The target is the CARD domain and Death-like domain-containing protein from Strongyloidoidea.

Target sequence: MQASPISTSIPLPFSKSLNEIKAEQAINLDILRVKLVGISMKDIVPMLVSRRVLKSYEMNEVYSKENSKEQIETLINILQTKNHWMGPFIDSLIRNGQFALVRELIDESNVNRSTSESPK

Starting binder sequence: SAILRQKFDAKTDTLDIRLDSKDPKLEKAYLDIVYALRFIDDLDDFVETATSITEAVIERRAPGAEIDPDVDIEEDEDNLVFNMEFTIRVPDQ

In silico complex, binder last:
């Protein structure tokens, strides 16, 4: 073993205000509205319930919609009302093999951050 | 075996992620983990979410890998540091 270890430092948002966190979430939700097309909400929503992001009646509201586009929009609308959901949501995507979507989400939100706030 | 380390320090709100391996599957897992952990926005849920994401990514990139997480929390009135160490044994040989 000749090579040096790989290391990265990333900032996390724990010192940010809730308003700042929700502003970043709004950018992510706009991207997700498009990127979730073709992904079943039954692959995403159960983890959100088990991690207490969604209540059971909110899961039932999502599943009650007639088609996947309405289910996605309903989920997006519910998530807009929540404070801390990105971690469990990303976890759910990864467990369903959606790594490319996760990379696209961070890349596209960085473009939006560059136009709306100063990067560090 | 390989080691993946994640150290979060609340004084800086910074997560340091380090991999001491050149296994190509683990290098790809490392990159996916770095991308995914940026989304964690709840300190109370951090250890659970970071551990779950890390294990899921490693299982995807290196199927059948054995993963042993070890979590150490340094907490006092002025400090909070999470140290997570994942010892990874990749099958295939």

All structures and binding outcomes here come from computation, not from measurement.

## Variant 1: D32V/Y35K/R60K

In the binder's first helix, D32 touches target F99 and forms a salt bridge with target R103, while Y35 lies against target R103 and I106. R60, in the second helix, meets target G97 and F99. What happens when all three change?

Result: Predicted affinity is about the same, and the starting sequence remains the working design. V32 has no lasting contact, K35 keeps target I106, and K60 keeps target F99. The lost contacts with target R103 appear dispensable in this setting.

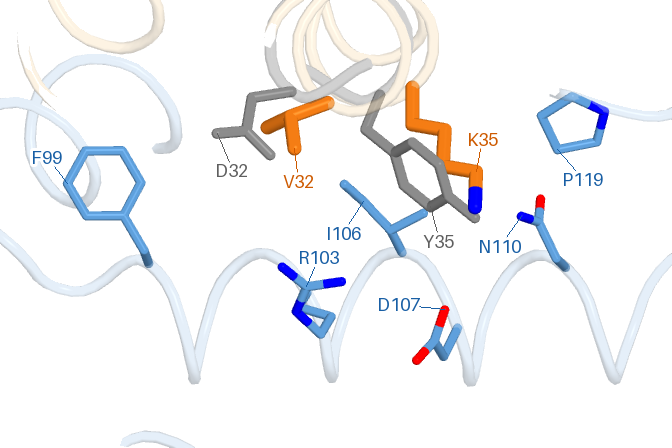
Y35K and D32V, with old side chains in gray, new ones in orange, and target residues including F99, R103 and I106 in blue. Throughout, dashed lines are the polar contacts of just the one model drawn; only those that persist from model to model count as bonds in the text.

## Variant 2: E27R

Binder E27, in the first helix, rests against target I6. Does reversing its charge matter?

Result: The prediction hardly moves, so the edit is set aside. R27 also rests against target I6, which suggests that this contact uses the carbon stem both side chains share.

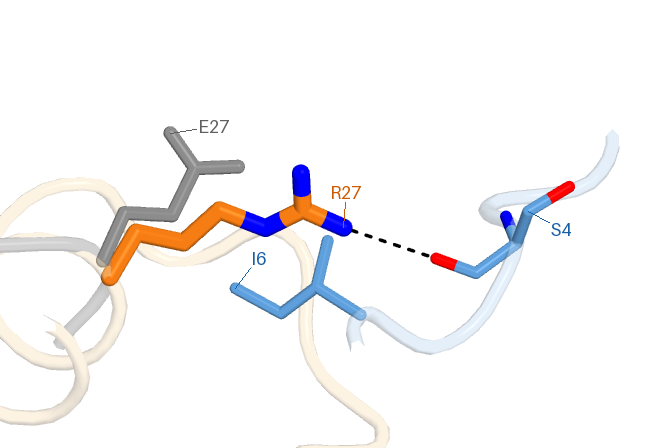
E27R beside target S4 and I6.

## Variant 3: D13V/D41S/A56E

On the binder's second strand, D13 pairs its backbone with target L12, touches target F14 and hydrogen-bonds to target S15. Binder loop residue D41 bonds to target Q25 and H84 and touches target M86, while A56, in the second helix, meets target R95. How does the complex respond to replacing them?

Result: The predicted loss is large, and the edits are dropped. The binder can no longer be placed reliably, so there are no new contacts to inspect. Losing the aspartates' hydrogen bonds may contribute, but the three effects cannot be separated.

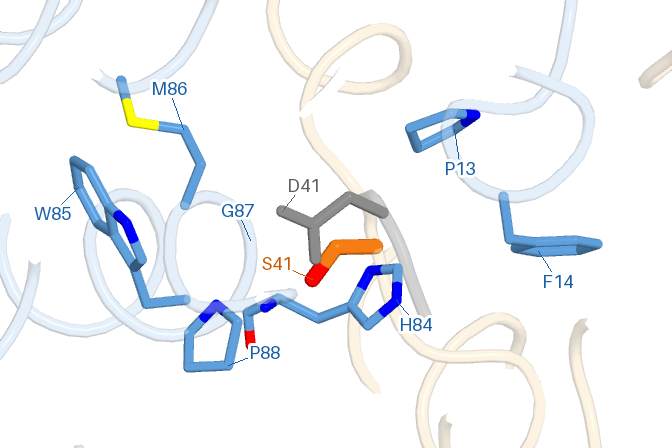
D41S near target F14, H84 and M86.

## Variant 4: D45N

Binder D45, in the loop before the second helix, forms a salt bridge with target R51. What does a neutral side chain of similar shape do here?

Result: Predicted affinity falls, and D45 stays. N45 hydrogen-bonds to target R52 and the backbone of target R51. Nearby, binder F39 gains a backbone bond to target G87, but binder R38, I40 and D41 lose their respective contacts with target I106, F14 and Q25. The cost may lie in this rearrangement as much as in the missing charge.

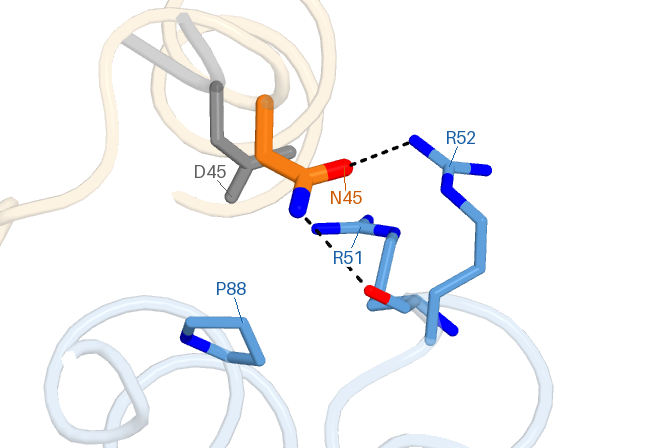
D45N with target R51, R52 and P88.

## Variant 5: L15N/L43Y/F46L

Binder L15, on the second strand, pairs its backbone with target I10 and nestles against target I10 and L12. L43 in the binder's loop touches target F14, and F46 in its second helix touches target L12 and F14. What follows from reshaping this nonpolar cluster?

Result: There is no clear predicted change, and the working design stands. N15 keeps the backbone pairing, and Y43 and L46 still meet target F14, though N15 and L46 lose target L12. New contacts from binder T14 to target P11 and binder I40 to target L12 may compensate.

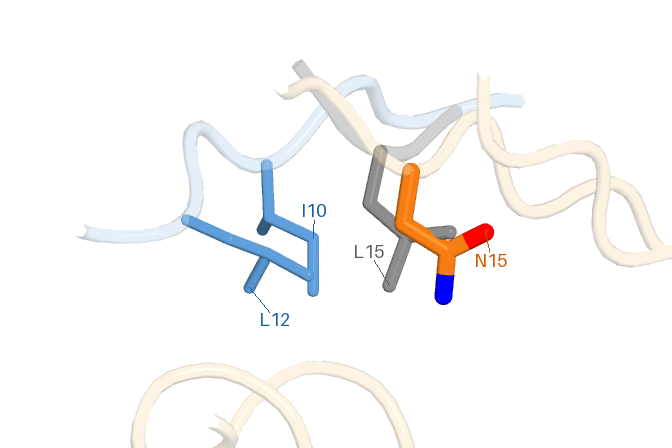
L15N alongside target I10 and L12.

## Variant 6: D16N

Binder D16, on the second strand, hydrogen-bonds to target S9. How does an amide compare with the acid?

Result: Predicted affinity holds level, and the edit is not kept. N16 bonds to both target S7 and S9. The charge seems unnecessary, and an extra hydrogen bond may bring little when water can serve the same partner.

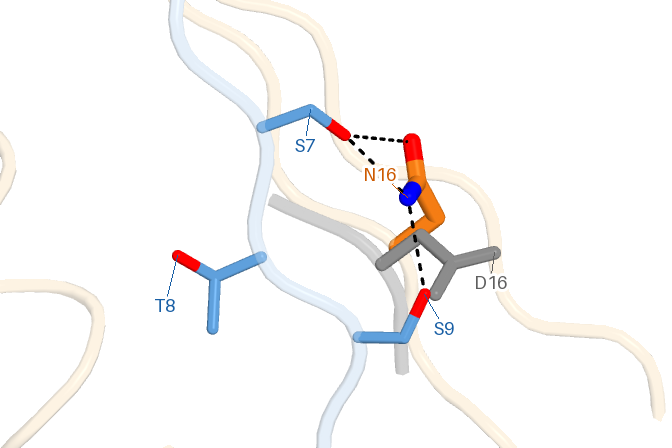
D16N opposite target S7, T8 and S9.

## Variant 7: D41K

Binder D41 hydrogen-bonds to target Q25, bonds through its backbone to target H84, and touches target M86. What happens with lysine in this loop position?

Result: This single edit is predicted to destabilize the complex greatly and is discarded. No dependable binding arrangement emerges. Since serine here also accompanies a large loss, the site probably favors a short, acidic hydrogen-bond acceptor.

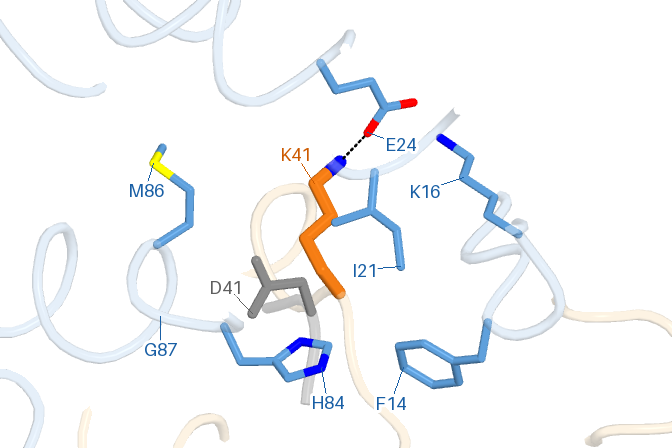
D41K among target K16, I21, E24, H84 and M86.

## Variant 8: D13W/L37Y/T49M

Binder D13 pairs with target L12, touches target F14 and bonds to target S15. In the binder's helices, L37 only grazes target I10 and L12, while T49 bonds to target R51 and touches target G87. What do larger side chains bring?

Result: They bring a predicted loss, leaving the working design as it is. W13 keeps the backbone pairing but loses the bonds to target S15, and Y37 remains peripheral. M49 lies against target G87, P88 and D91 without bonding to target R51. The added bulk may not repay the lost polar contacts.

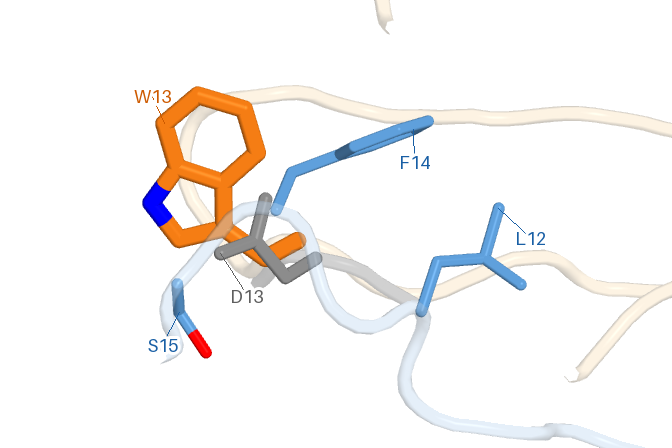
D13W next to target L12, F14 and S15.

## Variant 9: F8Y/D32E/V57T

F8, on the binder's first strand, sits against target L12 and F14. Binder D32 meets target F99 and R103, and V57, in the second helix, touches target I94. Do three conservative edits shift the balance?

Result: Predicted affinity rises, and this variant becomes the working design. Y8 keeps both partners, E32 touches target F99 without the salt bridge, and T57 only brushes target I94. Binder D13 gains a bond to the backbone of target F14. These contacts do not clearly explain the gain or single out an edit.

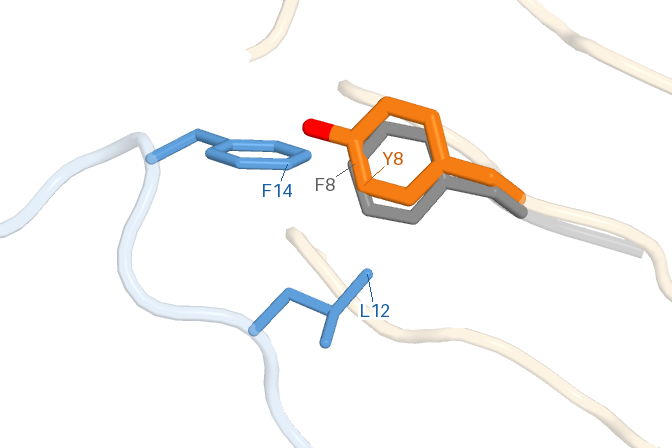
F8Y against target L12 and F14.

## Variant 10: R61F

Binder R61, in the second helix, has no persistent target contact in the working design. What does an aromatic ring do in its place?

Result: The edit is predicted to stabilize the complex and is carried forward. F61 settles against target F99, and binder E32 forms a salt bridge with target R103. The ring likely supplies useful nonpolar contact. Removing a positive charge, which sits near target R103 in the starting design, may also help.

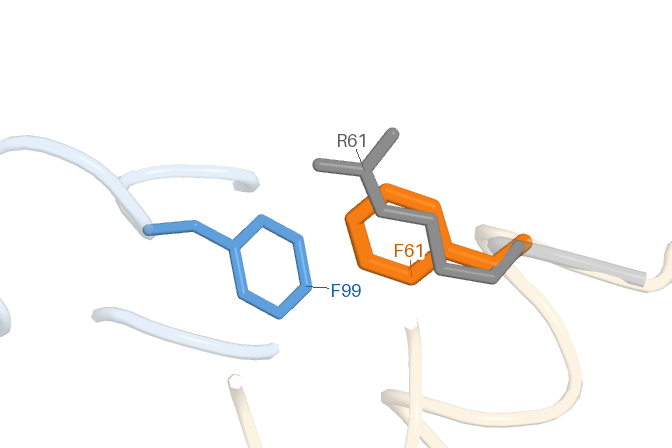
R61F beside target F99.

## Variant 11: K22R/F46Y/S52P

Binder loop residue K22 touches target A3. In the second helix, F46 lies against target L12 and F14, and S52 hydrogen-bonds to target D91 and R95. How does this combination fare?

Result: Predicted affinity falls sharply, and none of the edits is kept. R22 adds a bond to the backbone of target S4, but Y46 loses target L12, and P52 merely touches target D91. Proline is a plausible cause because it lacks serine's hydroxyl and tends to distort helices, though it is not tested alone.

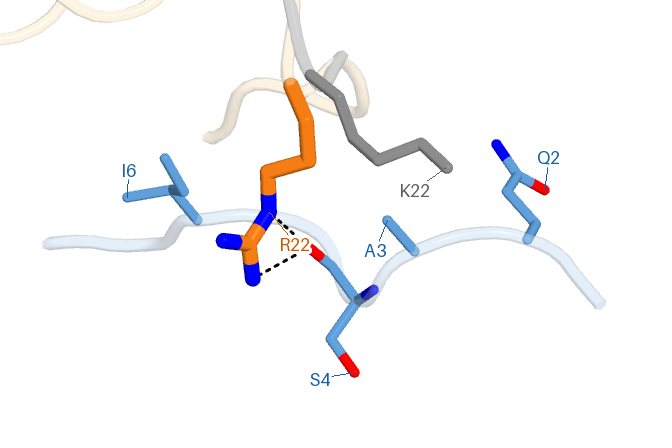
K22R near target A3, S4 and I6.

## Variant 12: E32D

Binder E32 lies against target F99 and R103 and forms a salt bridge with the latter. Does it matter if the same charge sits on a shorter side chain?

Result: The shorter acid gives a predicted loss, so E32 stays. D32 retains the salt bridge, but neither it nor binder F61 now touches target F99. Glutamate's extra carbon probably supports packing around that ring. Together with the tolerated valine in variant 1, this suggests that charge alone is not decisive here.

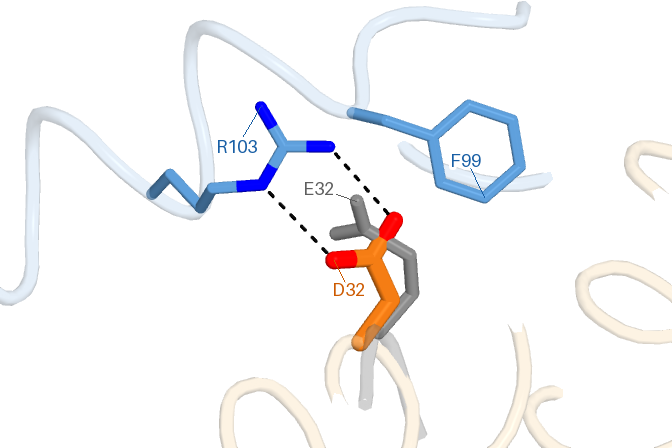
E32D with target F99 and R103.

## Variant 13: T14L/D45E/R60F

Binder T14, on the second strand, skims target S9 through L12. Binder D45 forms a salt bridge with target R51, and binder R60 touches target F99. What comes of two more hydrophobic residues and a longer acid?

Result: Predicted binding is essentially unchanged, and the edits are left behind. L14 gains target P11, E45 preserves the salt bridge, and F60 keeps target F99. Binder D13 loses its contacts with target F14, which may offset any benefit.

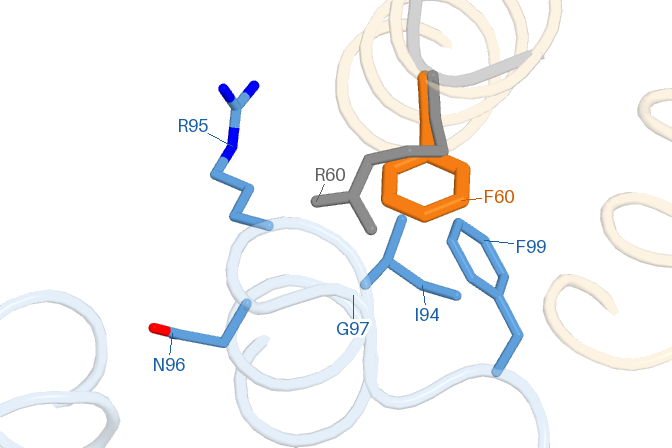
R60F near target I94, R95, G97 and F99.

## Variant 14: E27R/L31T/D42Y

In the binder's first helix, E27 touches target I6, while L31 has no regular partner on the target. Binder loop residue D42 rests against target H84. What happens when E27R returns with these two companions?

Result: The trio yields a predicted gain and enters the working design. R27 keeps target I6 and bonds to the backbone of target S4, T31 makes no lasting contact, and Y42 lies against target H84. Binder L19 also gains side-chain contact with target I6, while binder D45 loses its salt bridge. Tyrosine may suit the histidine ring better than aspartate does. E27R alone is neutral in an earlier background, so the companions or the combination probably matter.

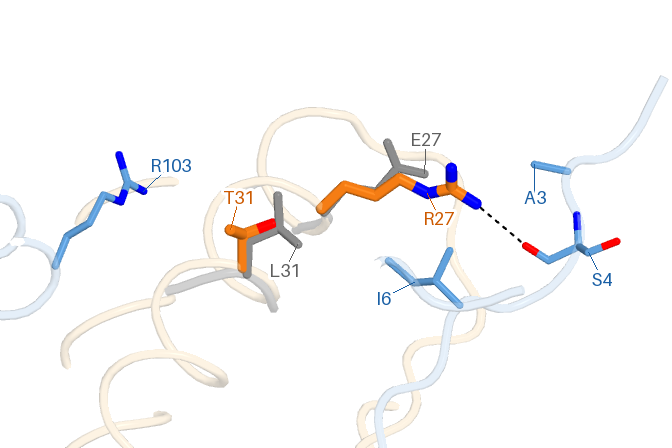
E27R and L31T with target S4, I6 and R103.

## Variant 15: R27L/R38W/F46E

Binder R27 contacts target S4 and I6, and R38, in the same helix, touches target I10. Binder F46 covers target L12 and F14. What is the effect of removing two positive charges and adding a negative one?

Result: A large predicted loss follows, and the working design is retained. L27 keeps target I6 but loses the bond to target S4, and W38 adds target I106. E46 has no stable contact, and binder D41 loses its bond to target Q25. A charge probably suits the nonpolar patch facing position 46 poorly, whereas leucine is tolerated in variant 5, but the other edits may share the blame.

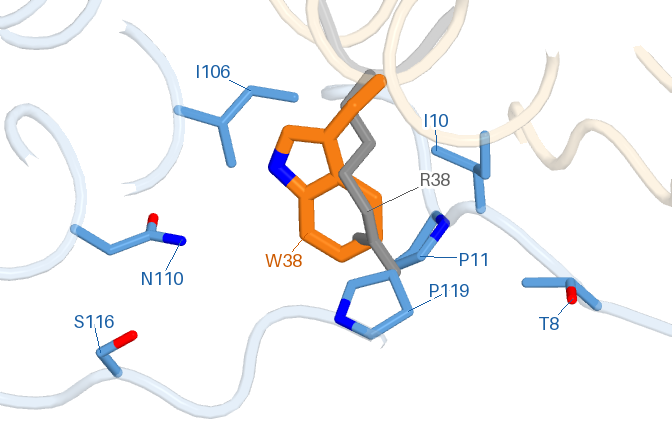
R38W among target T8, I10, P11 and I106.

## Variant 16: L15M/Y30R/I53G

Binder L15 pairs with target I10 and touches target L12. Y30, in the first helix, lies against target I6 and S7 and hydrogen-bonds to target T8, while I53, in the second, meets target D91. How do edits across these three elements play out?

Result: They are predicted to destabilize the complex severely and are not adopted. The binder's placement is too uncertain to assign contacts. Arginine may fail to replace tyrosine's ring and hydroxyl, and glycine may loosen the helix, but neither effect is isolated.

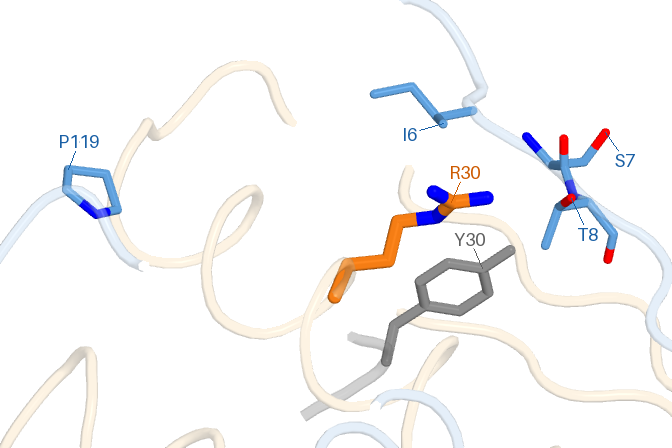
Y30R beside target I6, S7 and T8.

## The final design

The best design is variant 14, which carries F8Y/E27R/L31T/D32E/D42Y/V57T/R61F and shows a large predicted gain over the start.

Final binder sequence: SAILRQKYDAKTDTLDIRLDSKDPKLRKAYTEIVYALRFIDYLDDFVETATSITEATIERFAPGAEIDPDVDIEEDEDNLVFNMEFTIRVPDQ

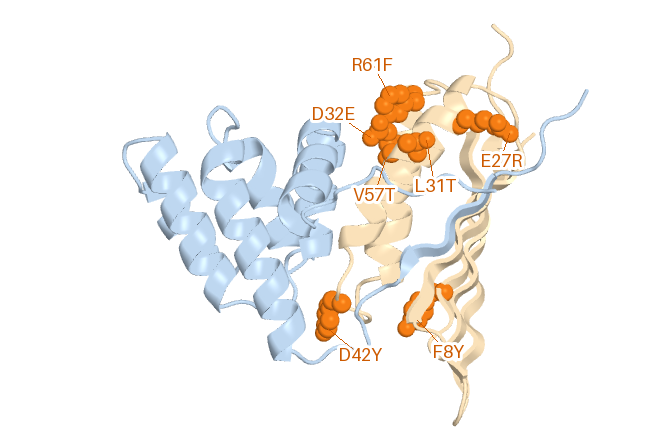
The whole final complex, with the target in pale blue, the binder in pale orange, and side chains that differ from the start as orange spheres.

## What this target wants from a binder

The predictions favor a binder strand whose positions 13, 15, 17 and 19 pair with the backbone of target L12, I10, T8 and I6. They favor keeping the neighboring hydrogen bonds of binder D13 and Y30, and covering target L12 and F14 with aromatic or nonpolar residues such as binder Y8 and F46, although these preferences rest on combined edits.

On the target's helical surface, single edits give the clearest guidance: aspartate over lysine at binder position 41, aspartate over asparagine at 45, and glutamate at 32 with phenylalanine at 61 around target F99. The favored design also sets binder Y42 against target H84 and bonds binder S52 to target D91 and R95. Binder F39 sits among target M86, I90, V102, L105 and I106 and looks like an anchor, but it is never varied.

The predictions argue against lysine at binder position 41 and, less directly, against a charge at 46 or proline and glycine within the second helix. Extra contacts alone do not ensure a predicted gain, especially when they displace existing ones.